# Nanobody design against a Polyangiaceae STAS/SEC14 domain-containing protein

The starting design is a nanobody (VHH) that sits on a mostly helical face of its target, a STAS/SEC14 domain-containing protein from Polyangiaceae. All structures and binding outcomes here are computed, not measured.

Target sequence: MSTSSSFEERFGPHRLRFEAPNQICTVLDGSLSVDEAQGIIDRIYEIGRKHGPLLSMLDVTRYKTSGERVRQVFLRGSTERIPVVAGAIFGASFPIRIAMSMVLTAGAHILPSRFSFPVTFVATEAEARAWLASHRPADSERTGPGELLPTGT

Starting design: QVQLVESGGGSVQAGGSLRLSCAASGNTSGIAGMGWFRQAPGKEREGVAALFPRNGNTYYADSVKGRFTVSLDNAKNTVYLQMNSLKPEDTALYYCAAADISSVGPDDYQEYFKYWGQGTQVTVSA

The two are predicted to dock like this:
């Protein structure tokens, strides 16, 4: 129908790109500030309201841990479901994997409706894209009886 | 409130295998994940492997990837570290540690782990 255009926005040194029809790609570069983290999550909600459930790819190759206040942006506030059906994170060092896993685990415990989607850590962008392709939300034939998506419910 | 007891350490020759166990007791309902750390003499403690059961993810340091496997037996509240193809540089005191679900504030990822065992020695001879 009408062409959905891909676009890219900056939040300080970080970038959020929308790839039509339903994928976002976020590149974190350095540490996040509270305002940057809040801006990114707010923008993801806006994109999801317009384009429906999203596949989220997150590049953390150059990301540095950002402290408690930033992590609380994701763990406090709105209970509205994040409009992501699957997330793939690539480029994470072992410490970054631990830090992000803590936020995801705490989020799933405290705000289960907000954090109700599977997340994986892979080494490369290609692996992330392959994994996300297998989790498209419109695939009603993805499983037979008794098989469930790999989520941390 | 959580106690962790490691076992399974010992001496082996290079190329050998060991399986470490860490039994958790006490109030484990607040545990977000469990991990194995190690410290060789004169070196800083480093993360070796971690498991976060809720999201199904396991993680490994690059130096052990493909050789070590972390796993969990929920019925026994026990996490294991299977160490294969051991090298002399794997010689260290190995600690089991557990991350408290409320510990998302610290900048140093090791501080997320509130509970620590006493350590079990692994010695790998050439």

Numbering is sequential along each chain, not an antibody scheme. The binder's CDR2 meets the target helix around Ile98, Ser101, Met102 and Thr105 through Phe52, Arg54 and Tyr59. From CDR3, Tyr109, Tyr112 and Phe113 cover a hydrophobic patch around target Ile98, while the backbone at positions 104 to 106 hydrogen-bonds to target Arg71. Each trial makes substitutions in the reference, the best binder so far, and is compared with it.

1. If you put phenylalanine in place of Asn55, serine in place of Pro106 and aspartate in place of Tyr112, predicted binding goes down. Phe55 rests on target Leu104 and Thr105, but Asp112 gives up target Ile98 and Ala99. A charge beside this hydrophobic patch may cost more than the new ring returns.

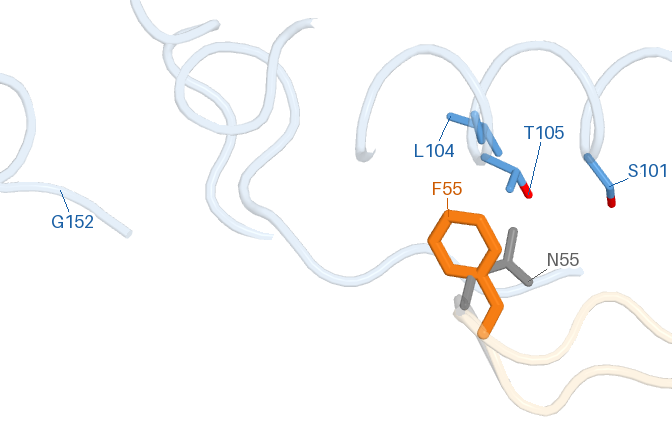
Phenylalanine (orange) in place of Asn55 (gray), with target Ser101, Leu104 and Thr105 in blue. Here and below, any dashes link polar atoms that lie close in one sampled model; only those that persist from model to model count as bonds in the text.

2. Re: glycine in place of Ser103 and tryptophan in place of Gly105 — predicted to bind about like the reference. Trp105 spreads over target Arg71, Leu75, Met102, Val103 and Ala106, while binder Val104 loses its hold on the first three. One residue's contacts seem to be traded for another's.

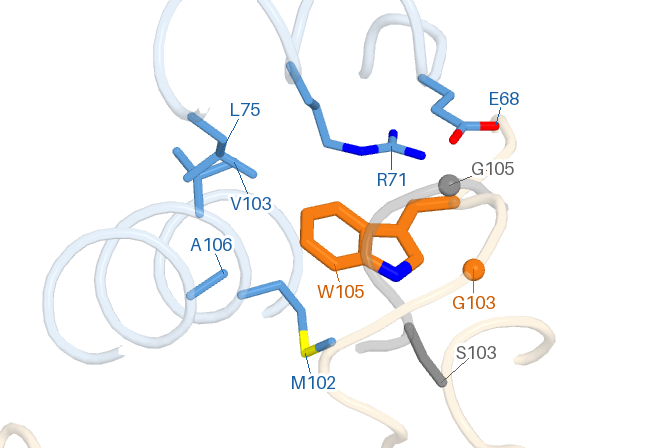
Tryptophan in place of Gly105 and glycine in place of Ser103, with target Arg71, Leu75 and Met102.

3. Scored alanine in place of Gly33 and tryptophan in place of Gly105. Predicted verdict: gain, and both carry forward. This time Trp105 lies against target Glu68, Arg71, Gln72 and Leu75, while binder Val104 keeps its contacts and adds target Ala106. The tryptophan may now complement its neighbor, though Ala33, just grazing target Met102, could also contribute.

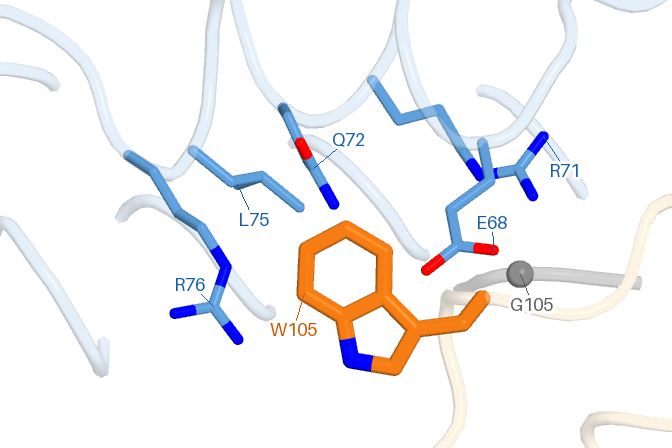
Tryptophan in place of Gly105, with target Glu68, Arg71, Gln72 and Leu75.

4. Putting serine in place of Ala32 and leucine in place of Ala99 severely compromises predicted affinity. Both alanines touch target Met102; Leu99 still does, but Ser32 does not. Binder Val104 also loses target Arg71 and Leu75, so the bulkier leucine may be displacing CDR3.

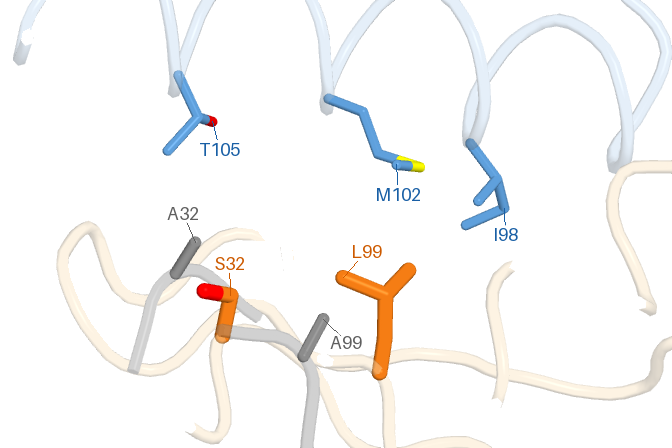
Leucine in place of Ala99 and serine in place of Ala32, with target Ile98, Met102 and Thr105.

5. If you put histidine in place of Phe52 and threonine in place of Trp105, predicted binding goes down sharply. The variant cannot be placed reliably, so its contacts are unknown. In the reference, Phe52 covers target Ile98, Ser101 and Met102, a largely nonpolar surface that may suit histidine poorly.

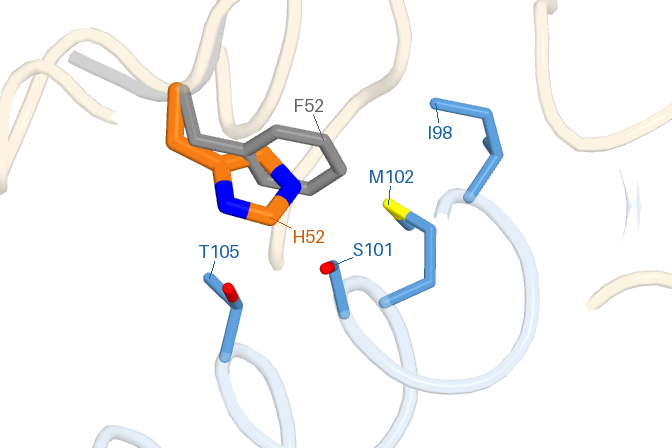
Histidine in place of Phe52, laid onto the reference pose, with target Ile98, Ser101 and Met102.

6. Re: arginine in place of Tyr59 and asparagine in place of Tyr109 — predicted to bind far more loosely. No dependable model of the complex emerges. Both tyrosines lie against target Phe94 and Ile98 in the reference, so removing them together probably uncovers much of that patch.

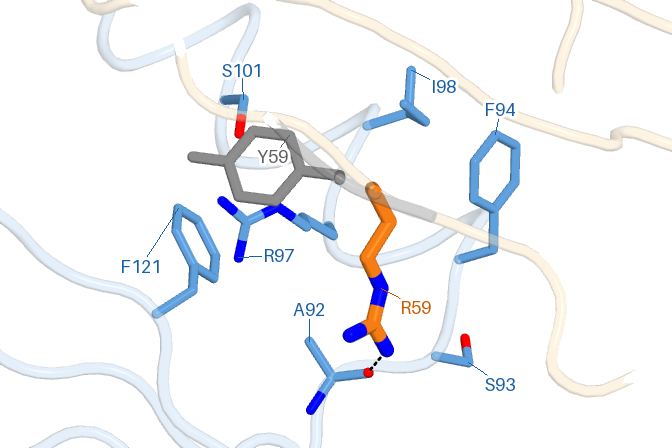
Arginine in place of Tyr59, with target Phe94, Arg97, Ile98 and Phe121.

7. Scored serine in place of Asp107 and proline in place of Phe113. Predicted verdict: large loss. The substitutions remove a salt-bridge partner for target Arg71 and a ring that meets target Ile98. Proline might also distort CDR3, but the variant's placement is too uncertain to tell.

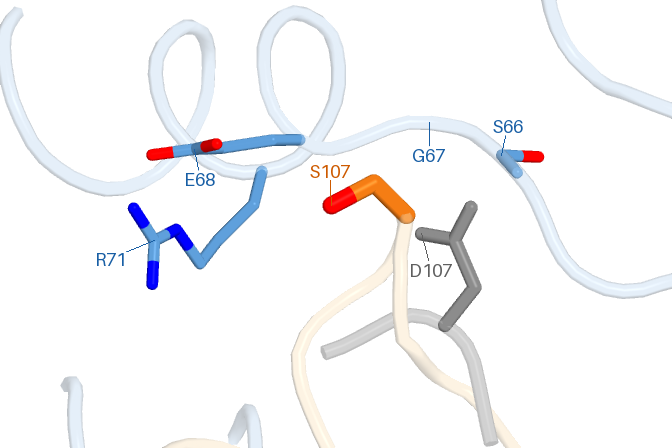
Serine in place of Asp107, with target Gly67, Glu68 and Arg71.

8. Putting isoleucine in place of Phe52 and glycine in place of Tyr109 greatly compromises predicted affinity. Ile52 meets target Ser101 and Thr105 but misses Ile98 and Met102, and Gly109 leaves target Phe94, Pro95 and Ile98. The binder shifts, suggesting that one or both rings help fix its position.

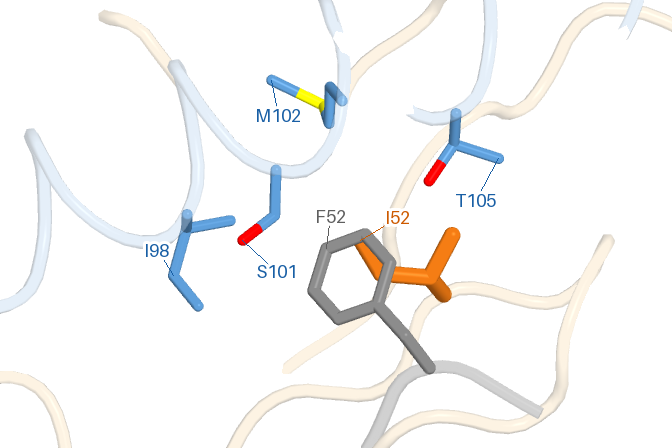
Isoleucine in place of Phe52, with target Ile98, Ser101, Met102 and Thr105.

9. If you put proline in place of Ala33, serine in place of Ala50 and leucine in place of Tyr109, predicted binding falls steeply. There is no trustworthy pose to interpret. Leucine may not match the tyrosine's fit on target Phe94, Pro95 and Ile98, or proline may strain CDR1.

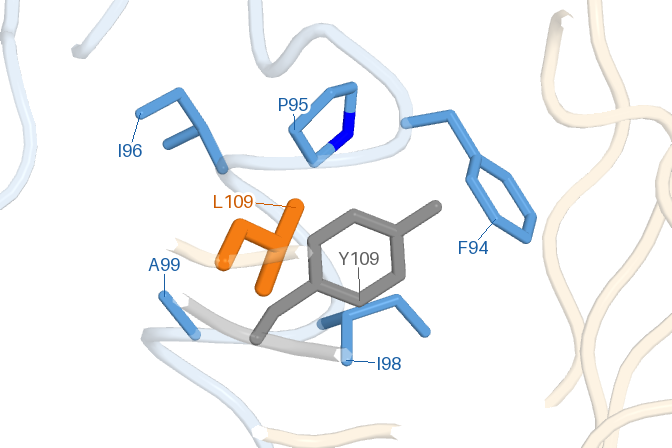
Leucine in place of Tyr109, with target Phe94, Pro95 and Ile98.

10. Re: tyrosine in place of Trp105 and tryptophan in place of Phe113 — predicted to bind much more loosely. Tyr105 leaves the target's Arg71 region and only brushes target Ile110, while Trp113 hardly reaches target Ile98. Binder Asp107 loses its salt bridge too. Staying aromatic apparently does not guarantee a fit.

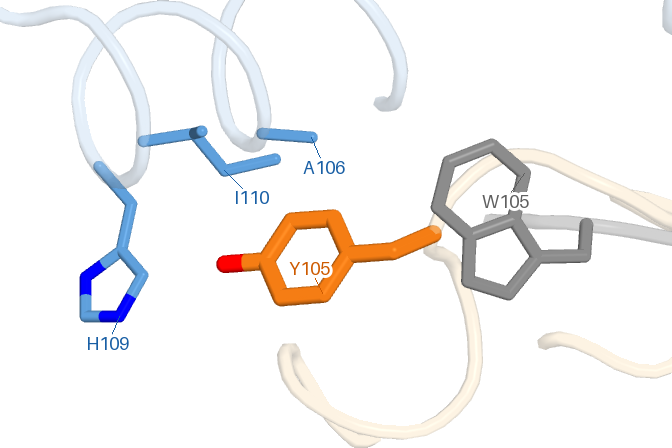
Tyrosine in place of Trp105, with the old binder laid onto the new pose beside target Ala106, His109 and Ile110.

11. Scored isoleucine in place of both Asp107 and Tyr109. Predicted verdict: large loss. Ile107 exchanges the salt bridge with target Arg71 for contact with target Gly67, while Ile109 still meets target Phe94, Pro95 and Ile98. The lost charge pair is the visible cost, though a branched chain may also cover the patch less well than a ring.

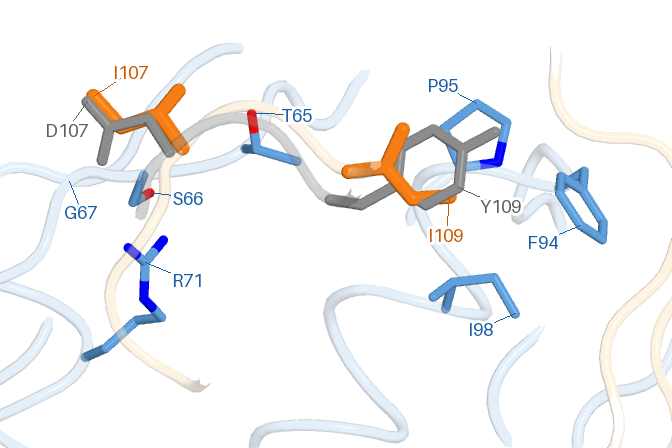
Isoleucine in place of Tyr109 and Asp107, with target Gly67, Arg71, Phe94 and Ile98.

12. Putting phenylalanine in place of Asn57 and arginine in place of Tyr59 compromises predicted affinity. Phe57 reaches target Leu104, and Arg59 keeps the hydrogen bond to target Ser101 but loses target Phe94. New hydrogen bonds elsewhere do not compensate, perhaps because Arg59 puts a like charge beside target Arg97.

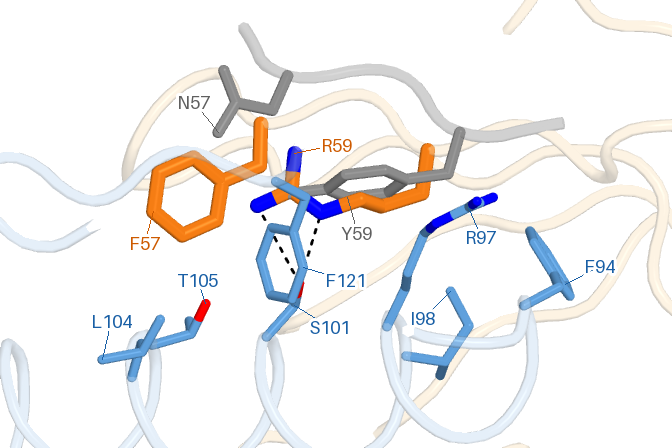
Arginine in place of Tyr59 and phenylalanine in place of Asn57, with target Phe94, Arg97 and Leu104.

13. If you put arginine in place of both Tyr59 and Tyr109, and valine in place of Pro106, predicted binding drops sharply. Arg59 keeps the tyrosine's partners, but Arg109 abandons the hydrophobic patch and only skims target Thr65. That departure is a likely cost, as is binder Trp105 losing its backbone hydrogen bond to target Arg71.

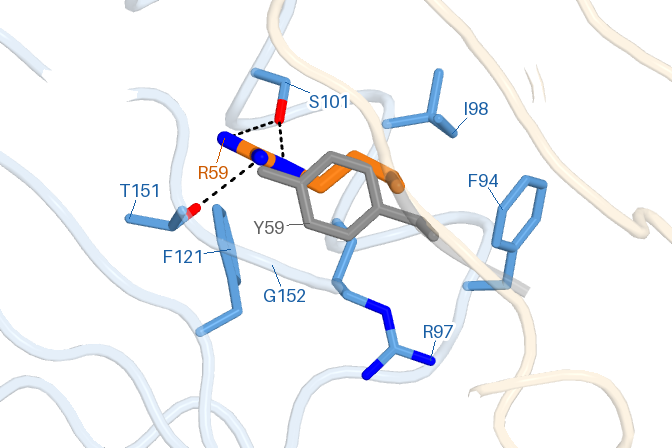
Arginine in place of Tyr59, with target Phe94, Arg97, Ser101 and Thr151.

14. Re: histidine in place of Tyr59, glycine in place of Trp105 and serine in place of Pro106 — predicted to bind more tightly. All three carry forward. His59 stays against target Phe94, Arg97, Ile98 and Phe121, and hydrogen-bonds to target Arg97 as well as Ser101. Binder positions 104 to 106 shed contacts, including the tryptophan's packing. The new hydrogen bond is a plausible source of the gain, but histidine is not tested alone.

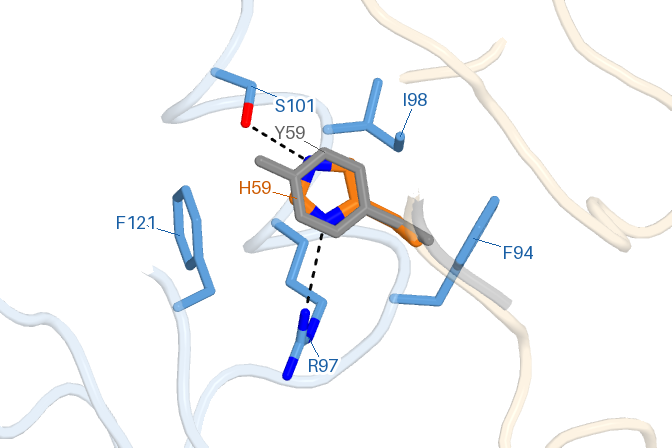
Histidine in place of Tyr59, with target Phe94, Arg97, Ser101 and Phe121.

15. Scored threonine in place of Phe52, aspartate in place of Val104 and tryptophan in place of Ser106. Predicted verdict: large loss. The binder's position is unresolved. Judging from the reference, threonine may be too small to span target Ile98 and Met102, and Asp104 could repel target Glu68, which the valine touches.

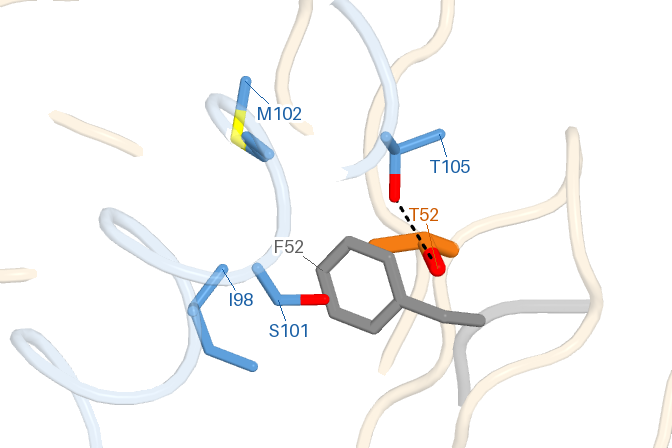
Threonine in place of Phe52, with target Ile98, Ser101 and Met102.

16. Putting leucine in place of Phe52 and glutamate in place of Gln110 severely compromises predicted affinity. Leu52 loses target Ile98, the binder moves, and His59 loses target Phe94 and its hydrogen bond to target Arg97. Binder position 110 has no stable target contact before or after, making the missing ring the likelier cause.

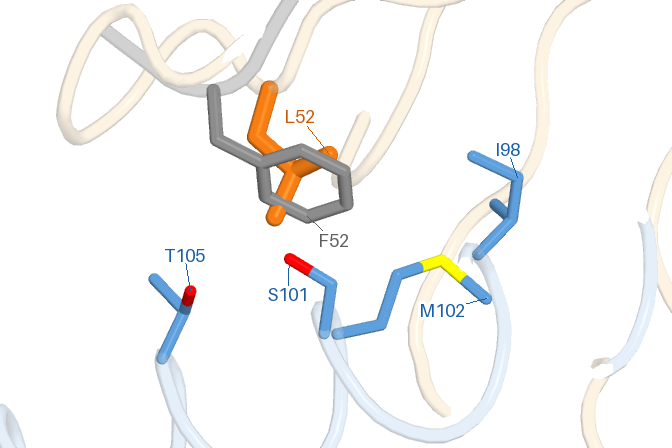
Leucine in place of Phe52, with target Ile98, Ser101 and Met102.

17. If you put phenylalanine in place of both Asn57 and Ile101, predicted binding goes up, and both carry forward. Where Asn57 only grazes target Val119, Phe57 settles against target Ser101, Leu104, Val119 and Phe121. Phe101 keeps target Thr105 and His109 but drops Ala106, and binder Asn55 gains a hydrogen bond to target Thr105. Covering the nonpolar surface around target Val119 probably helps, though the two effects are not separated.

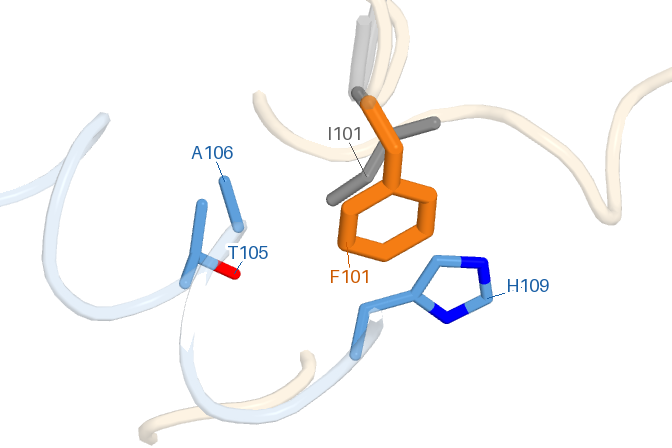
Phenylalanine in place of Ile101, with target Thr105, Ala106 and His109.

18. Re: isoleucine in place of Ala33 and valine in place of His59 — predicted to bind far more loosely. Val59 cannot make histidine's hydrogen bonds to target Arg97 and Ser101, and it misses target Phe121. Ile33 now presses on target Met102 while binder Phe52 loses it, so crowding may add to the cost.

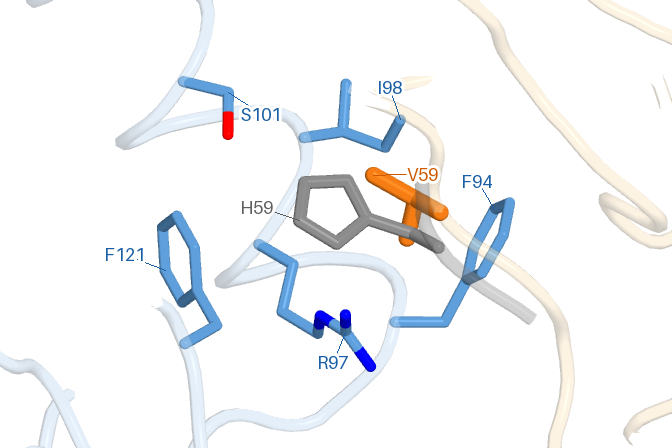
Valine in place of His59, with target Phe94, Arg97, Ser101 and Phe121.

The best design is the one from trial 17, predicted to bind far better than the start. It carries Ala33, Phe57, His59, Phe101 and Ser106, with position 105 back to glycine.

Final design: QVQLVESGGGSVQAGGSLRLSCAASGNTSGIAAMGWFRQAPGKEREGVAALFPRNGFTHYADSVKGRFTVSLDNAKNTVYLQMNSLKPEDTALYYCAAADFSSVGSDDYQEYFKYWGQGTQVTVSA

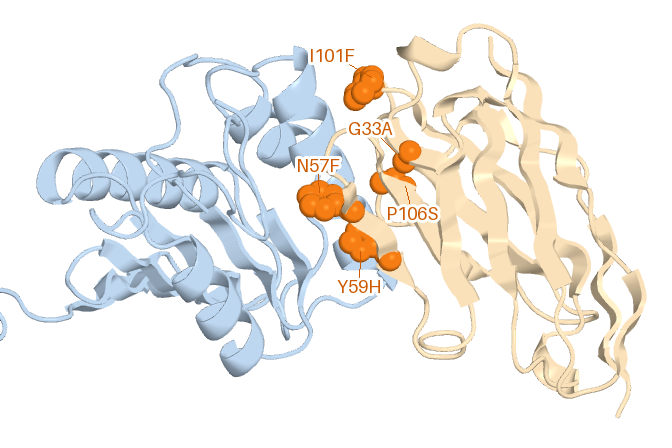
The whole final complex, with the target pale blue, the binder pale orange and side chains that differ from the start as orange spheres.

The predictions favor a binder that lays aromatic rings along the target helix from Phe94 to His109. Binder Phe52, over target Ile98 and Met102, and binder Tyr109, over target Phe94, Pro95 and Ile98, appear central. Every variant replacing either is predicted to bind far worse, even with leucine or isoleucine, although each carries other substitutions too. Binder Tyr112 and Phe113 complete this cover, and Phe57 and Phe101 extend it toward target Val119 and His109, respectively.

At binder position 59, the predictions favor a ring that can also hydrogen-bond, as histidine does with target Arg97 and Ser101. They also favor keeping binder Asp107 for its charge near target Arg71, and alanines at binder positions 32, 33 and 99 near target Met102. A large side chain at binder position 105 is dispensable. They disfavor arginine or valine at 59, charged residues at 109 or 112, and added bulk at 33 or 99, where a larger side chain may cost neighboring residues their contacts.